Researcher: The target is a putative 4-hydroxybenzoyl CoA thioesterase from Pseudomonadota, possibly one domain of it: MIYRRKVPIEFNHCDPAGIVFYPRYFEMTNSMVENFFREVMDYPFARMMSEGVGTPTVKIEMEFRAPSRLGEVLDWALIVRRIGRTSARLRVSAHGGTELRLNGDLTLVFASLTGKALPWPDSIWSRLETIRQREPNEPA

The starting nanobody, numbered sequentially like the target, is: QVQLVESGGALVQPGGSLRLSCAASGFTFSDAILRWYRQAPGKEREWVAGMNSSSNVTSYEDSVKGRFTISRDDARNTVYLQMNSLKPEDTAVYYCNVDIDEEYWGQGTQVTVSS

In silico complex, binder last:
Amino acid sequence: MIYRRKVPIEFNHCDPAGIVFYPRYFEMTNSMVENFFREVMDYPFARMMSEGVGTPTVKIEMEFRAPSRLGEVLDWALIVRRIGRTSARLRVSAHGGTELRLNGDLTLVFASLTGKALPWPDSIWSRLETIRQREPNEPA
Amino acid sequence: QVQLVESGGALVQPGGSLRLSCAASGFTFSDAILRWYRQAPGKEREWVAGMNSSSNVTSYEDSVKGRFTISRDDARNTVYLQMNSLKPEDTAVYYCNVDIDEEYWGQGTQVTVSS
């Protein structure tokens, strides 16, 4: 399963030359994760917080392939690559038309608000496992 | 060292049943995610079934749901895949996979469904 959103590039995303300032991509990445949990997982961040849990990002790697400009609309994609007992690995990408603008890999941990790693709730783990797309031919 | 050895692959007729086994050594299942994958000729390896070992929760790929059952025997340190109502499209090499901090793979066992 691939979760997709169209994200318009607005003035607040850009440097004075109208090119996206790279930290704004991290905000868009977090928005992808939040909306994935809300729309696909029926587990919005607000409900997690009311339950005393969250999904802190513990690792992120990003590759920036080409600039994005004010007024463009980017096609963002998110996939679940790996799901563990307390963790998930996600991959994100953004395209302008057919051109790859960035890709990234994220590791989330399901945790209490005090930072203790917790097992995913059973229904959440089962749903994540079902929609997961493992990369083929992963190296040993 | 974690080692996984699959067995039980065979030639079976359509509608038949088969039970695959995956003998594990070098760890216990208590905190692992247990999975079966398959790879048909000329295709990419695909997920078939998964189990969160810390609970009774299982998950299945849509085409096998209701026909295949993943299970485990902790005393024997073995993962099973019970395959019922087998179809020609189930023909593949079946791989055991265990995820505990990192993923471990078996060498695979061949299942062929043909009349």
């Amino acid at each position: 399963m691939i979760y997709r959103r169209k994200v318009p590039i607005e003035f607040n995303h850009c440097d004075p030359a109208g090119i996206v300032f790279y930290p704004r991509y991290f905000e868009m990445t977090n928005s992808m994760v939040e909306n994935f949990f809300r729309e696909v997982m029926d587990y919005p961040f607000a409900r997690m917080m009311s339950e005393g849990v969250g999904t802190p990002t513990v690792k992120i790697e990003m590759e920036f392939r080409a600039p994005s400009r004010l007024g463009e609309v980017l096609d963002w994609a998110l996939i679940v690559r790996r799901i563990g007992r307390t963790s998930a690995r996600l991959r994100v990408s953004a395209h302008g038309g057919t051109e790859l603008r960035l890709n990234g890999d994220l590791t989330l941990v399901f945790a209490s608000l005090t930072g203790k790693a917790l097992p995913w709730p059973d229904s959440i783990w089962s749903r994540l496992e079902t929609i997961r797309q493992r990369e083929p031919n992963e190296p040993a | 060292q974690v080692q996984l050895v699959e067995s039980g692959g065979a030639l079976v007729q359509p509608g038949g049943s088969l039970r695959l086994s995956c003998a594990a050594s070098g760890f216990t299942f208590s905190d692992a995610i247990l999975r079966w994958y398959r790879q048909a000729p000329g295709k990419e390896r695909e997920w078939v079934a998964g189990m969160n070992s810390s609970s009774n929760v299982t998950s299945y790929e849509d085409s096998v749901k209701g026909r295949f059952t993943i299970s485990r025997d902790d005393a024997r340190n073995t993962v099973y895949l019970q395959m019922n109502s087998l179809k020609p499209e189930d023909t593949a090499v079946y791989y055991c996979n265990v995820d505990i901090d990192e993923e471990y793979w078996g060498q695979g066992t061949q299942v062929t469904v043909s009349s």

How does it sit?

Modeller: Every structure and outcome here is computed, with no binding measurement behind it. The nanobody's Asp31, Asp99 and Glu103 pair with target Arg85, Arg82 and Arg134 respectively. Its CDR2 loop and Ile33 cover target Trp125, while framework Tyr37 and Trp47 hydrogen-bond to target Arg132 and Glu129.

Researcher: What does p.Arg35Val+p.Ser54Thr+p.Ser55Tyr do?

Modeller: Predicted affinity is lower, and no reliable pose emerges. In CDR1, the binder's Arg35 forms a salt bridge with target Glu129 and a hydrogen bond to the target Ile83 backbone. Valine's side chain can do neither, though the two CDR2 swaps may also contribute.

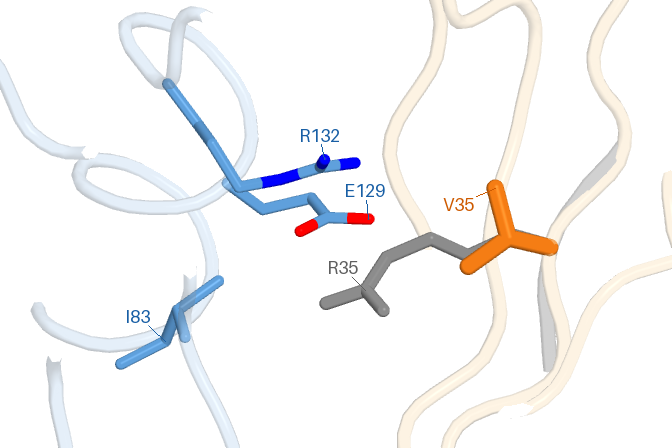
The p.Arg35Val swap overlaid on the earlier pose, old side chain gray and new orange, with target Ile83, Glu129 and Arg132 in blue. The close-ups each come from a single predicted structure, whose polar contacts are dashed; the text counts only contacts that most of the models share.

Researcher: And p.Arg35Tyr+p.Thr58Phe+p.Glu103Lys?

Modeller: The modelled interface deteriorates sharply, leaving the placement uncertain. The binder's Arg35 salt bridge goes again, and CDR3 Lys103 would bring positive charge toward target Arg134, formerly paired with glutamate. Either could hurt, as could enlarging binder Thr58, which only grazes the target.

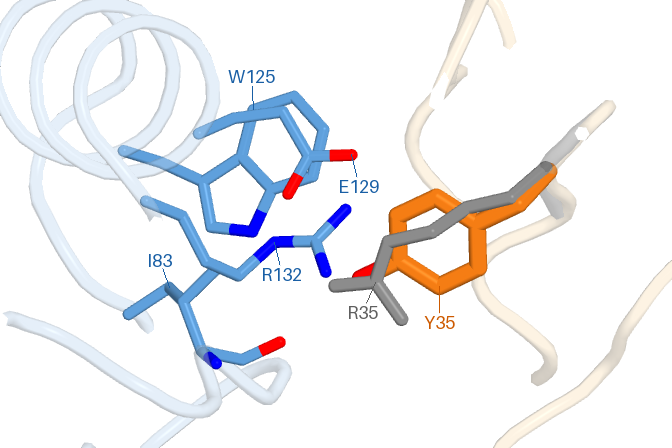
The p.Arg35Tyr swap overlaid on the earlier pose, with target Ile83, Trp125, Glu129 and Arg132.

Researcher: What about p.Ser54Arg alone?

Modeller: It is predicted to be deleterious, with no dependable pose. In this design CDR2 Ser54 rests against target Arg85, so a long, positive replacement may crowd or repel it at such close range.

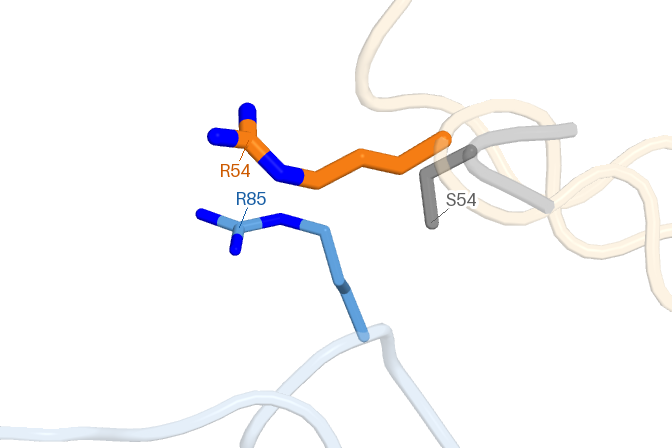
The p.Ser54Arg swap beside target Arg85.

Researcher: How does p.Ser59Asp fare?

Modeller: Predicted affinity is much lower. The binder's Ser59 hydrogen-bonds to target Thr130 and the Ser126 backbone, and lies against target Glu129. The variant has no clear pose, but aspartate would plausibly lose the hydroxyl's donor role and repel that glutamate.

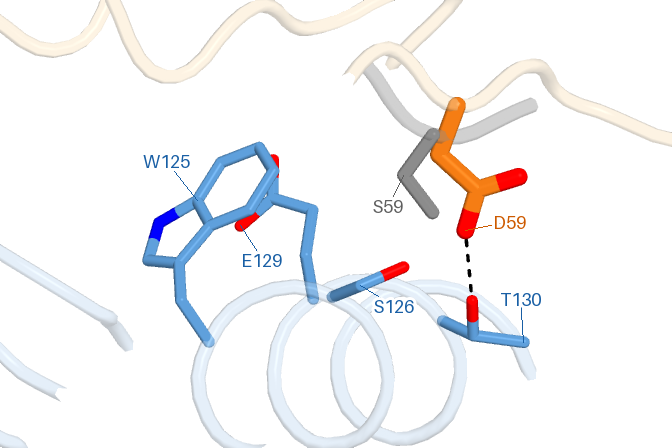
The p.Ser59Asp swap with target Trp125, Ser126, Glu129 and Thr130.

Researcher: And p.Asp31Gly?

Modeller: The modelled interface deteriorates, and the docking becomes uncertain. Glycine removes the CDR1 carboxylate that pairs with target Arg85, which suggests this salt bridge helps hold the nanobody in place.

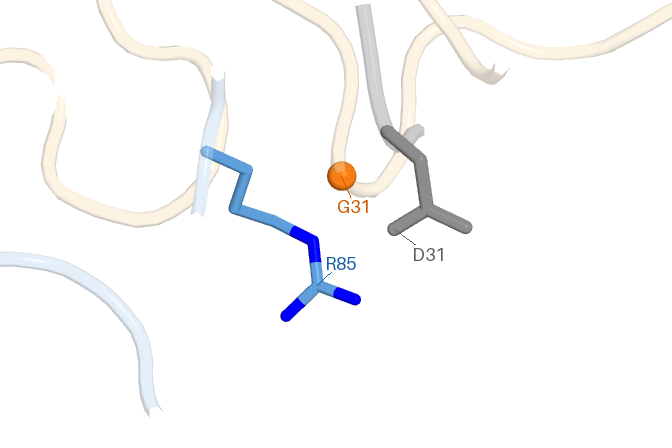
The p.Asp31Gly swap beside target Arg85.

Researcher: What comes of p.Asp31Phe+p.Val57Arg+p.Asp99Tyr?

Modeller: The combination is predicted to be strongly deleterious, without a trustworthy pose. Aromatic rings replace the acidic partners of target Arg85 and Arg82, and binder position 57 grows much longer. Losing two salt bridges is a likely cause, though no swap is isolated.

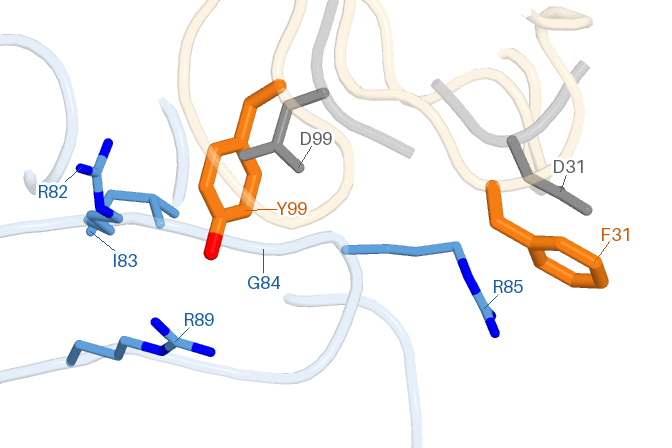
The p.Asp31Phe and p.Asp99Tyr swaps with target Arg82, Ile83, Gly84, Arg85 and Arg89.

Researcher: How about p.Arg35Ser+p.Gly50Phe+p.Ser54Leu?

Modeller: Predicted affinity is far lower, and no convincing pose forms. Serine is probably too short to replace the binder's Arg35 contacts. In CDR2, Gly50 only brushes target Trp125 and Glu129, but that need not mean a ring fits there, and Leu54 adds further bulk.

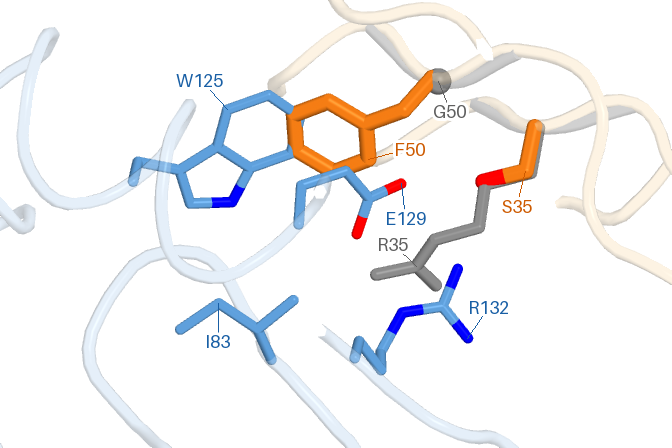
The p.Arg35Ser and p.Gly50Phe swaps overlaid on the earlier pose, with target Ile83, Trp125, Glu129 and Arg132.

Researcher: What does p.Val57His do?

Modeller: The modelled interface deteriorates greatly, with no settled placement. CDR2 Val57 sits against target Asp122 and Trp125, and histidine's ring may be too large for that spot.

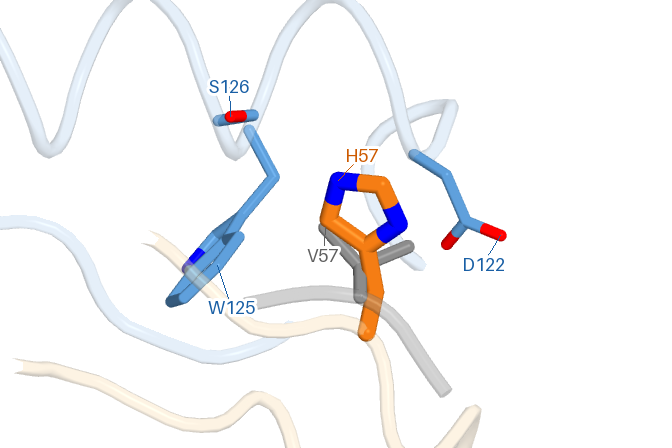
The p.Val57His swap with target Asp122, Trp125 and Ser126.

Researcher: And p.Val57Ala?

Modeller: Predicted affinity is higher, so this variant becomes the incumbent. Alanine still touches target Asp122 and Trp125, and the binder's Ser55 gains a hydrogen bond to that aspartate. The smaller side chain may let CDR2 settle closer against the helix.

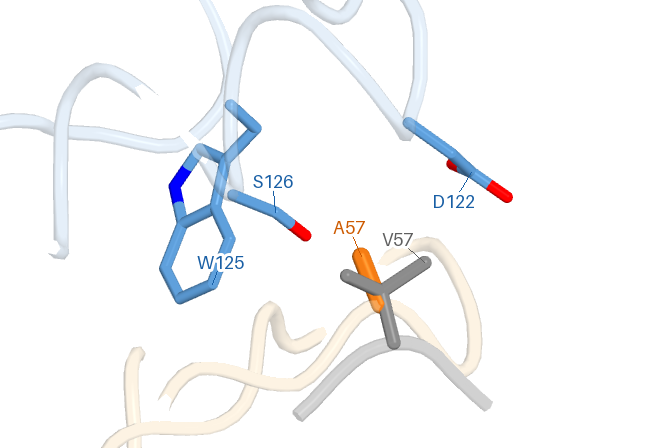
The p.Val57Ala swap with target Asp122, Trp125 and Ser126.

Researcher: What does p.Asn52Phe do on that background?

Modeller: It is predicted to be neutral, and the incumbent stays. CDR2 Asn52 touches target Trp125, whereas phenylalanine also reaches target Arg85, Pro119 and Trp120. However, binder Ser59 trades packing on target Glu129 for Trp125, and binder Trp105 leaves target Arg134. The gains and losses may cancel.

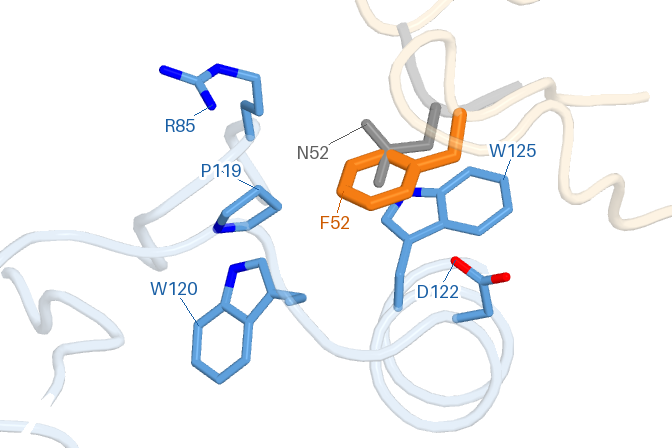
The p.Asn52Phe swap with target Arg85, Pro119, Trp120, Asp122 and Trp125.

Researcher: And p.Asn52Asp+p.Ala57Ser+p.Asp99Asn?

Modeller: Predicted affinity is much lower, with no reliable pose. The swaps barely change size, but binder Asp52 would put negative charge near target Asp122, Ser57 adds polarity beside target Trp125, and Asn99 lacks the charge to pair with target Arg82. Their shares cannot be separated.

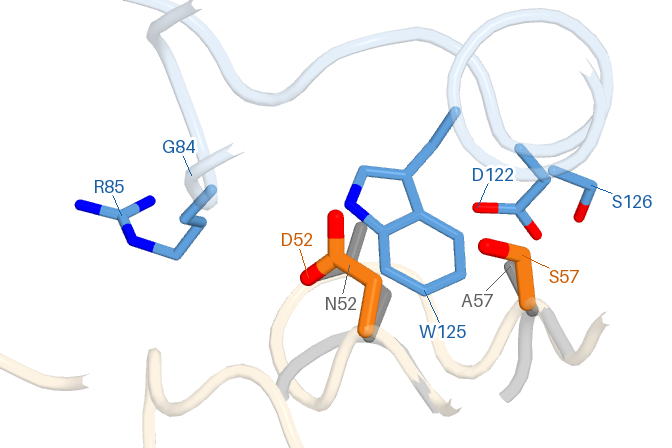
The p.Asn52Asp and p.Ala57Ser swaps overlaid on the earlier pose, with target Arg85, Asp122 and Trp125.

Researcher: What happens with p.Arg35Val+p.Ser59Gly+p.Asp101Ile?

Modeller: The modelled interface deteriorates severely, and the nanobody docks differently. Its Val35 and Gly59 merely skim target Thr98. CDR3 position 101, formerly hydrogen-bonded through its backbone to target Arg82, now meets target Ala77, Ile79, Arg91 and Val92. That new packing apparently cannot replace the original polar contacts.

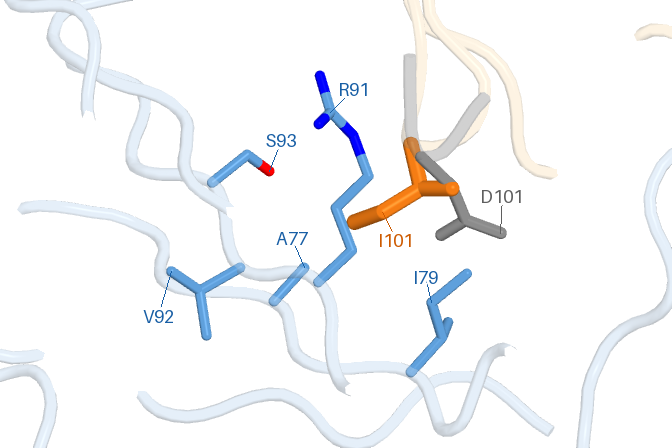
The p.Asp101Ile swap, with the earlier binder overlaid on the variant's pose, beside target Ala77, Ile79, Arg91 and Val92.

Researcher: How does p.Gly50Arg+p.Asn52Trp+p.Asp99Tyr fare?

Modeller: It is predicted to be highly deleterious, and the placement is unresolved. Two large side chains enter CDR2 near target Trp125, and the salt bridge to target Arg82 is removed. Crowding, lost charge pairing or both could be responsible.

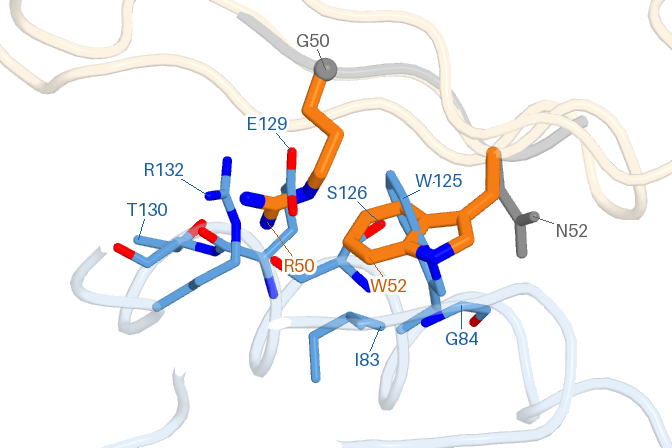
The p.Gly50Arg and p.Asn52Trp swaps overlaid on the earlier pose, with target Ile83, Trp125, Glu129 and Arg132.

Researcher: What about p.Ala32Val+p.Asn52Arg+p.Asn56Gly?

Modeller: The modelled interface improves, and all three swaps join the incumbent. Binder Arg52 keeps contact with target Trp125 while adding a salt bridge to target Asp122 and a hydrogen bond to the target Trp120 backbone. Binder Asp31 engages target Arg85, though binder Arg35 loses some packing and Trp47 its hydrogen bond. Binder positions 32 and 56 have no lasting target contact before or after, so arginine is the likeliest contributor, but they could be shaping the loops.

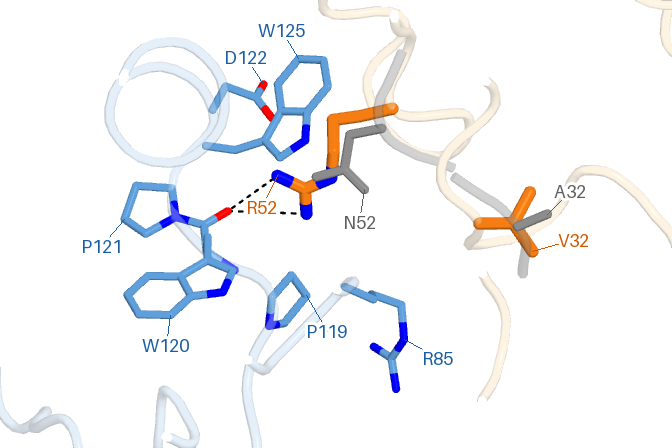
The p.Asn52Arg and p.Ala32Val swaps with target Arg85, Trp120, Asp122 and Trp125.

Researcher: And p.Ser53Thr+p.Ser54Arg+p.Asp101Gly?

Modeller: Predicted affinity is higher, making this the incumbent. Binder Asp101 had come to touch target Arg82 only lightly, and glycine restores the backbone hydrogen bond, perhaps through added flexibility. Binder Thr53 makes no stable contact, Ser59 loses its bond to the target Ser126 backbone, and Arg54 sits near the like charge of target Arg85, so contacts explain the gain poorly. Binder Ser54 was no longer resting on that arginine, which may be why a swap unfavorable alone is accommodated here.

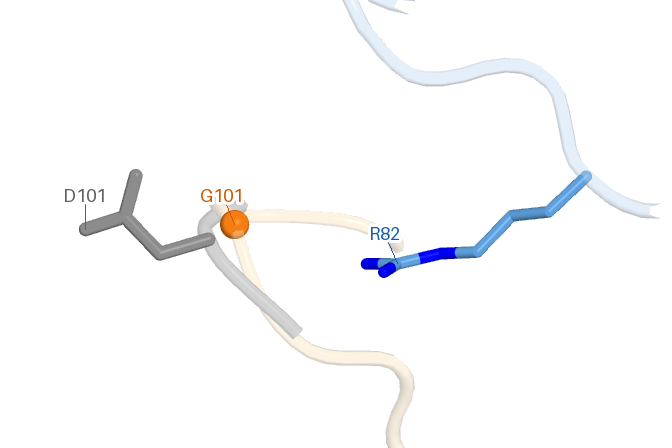
The p.Asp101Gly swap beside target Arg82.

Researcher: Which design is best overall?

Modeller: The one carrying p.Ala32Val+p.Asn52Arg+p.Ser53Thr+p.Ser54Arg+p.Asn56Gly+p.Val57Ala+p.Asp101Gly. Its predicted affinity is far higher than the starting design's, although the modelled interface is only moderately certain.

Its sequence is: QVQLVESGGALVQPGGSLRLSCAASGFTFSDVILRWYRQAPGKEREWVAGMRTRSGATSYEDSVKGRFTISRDDARNTVYLQMNSLKPEDTAVYYCNVDIGEEYWGQGTQVTVSS

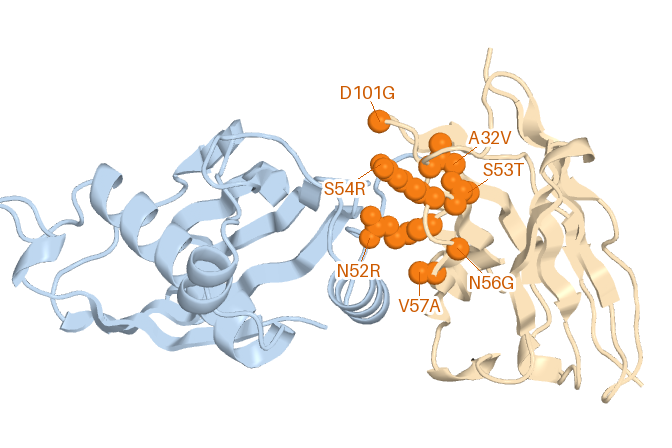
The whole final complex, target pale blue and binder pale orange, with side chains that differ from the start as orange spheres.

Researcher: What does this target want from a binder?

Modeller: The predictions favor acidic binder residues at 31 and 99, facing target Arg85 and Arg82, and arginine at 35, facing target Glu129, although 35 and 99 only change alongside other swaps. Around target Asp122 and Trp125, they favor alanine at 57, serines at 55 and 59 for hydrogen bonding, and probably arginine at 52. Binder Ile33, Tyr37 and Trp47 supply packing, and position 101 can contribute through its backbone alone.

They argue against bulk at binder position 57 and possibly 50, negative charge at 59, and giving up the salt bridges at 31, 35 and 99 for hydrophobic side chains.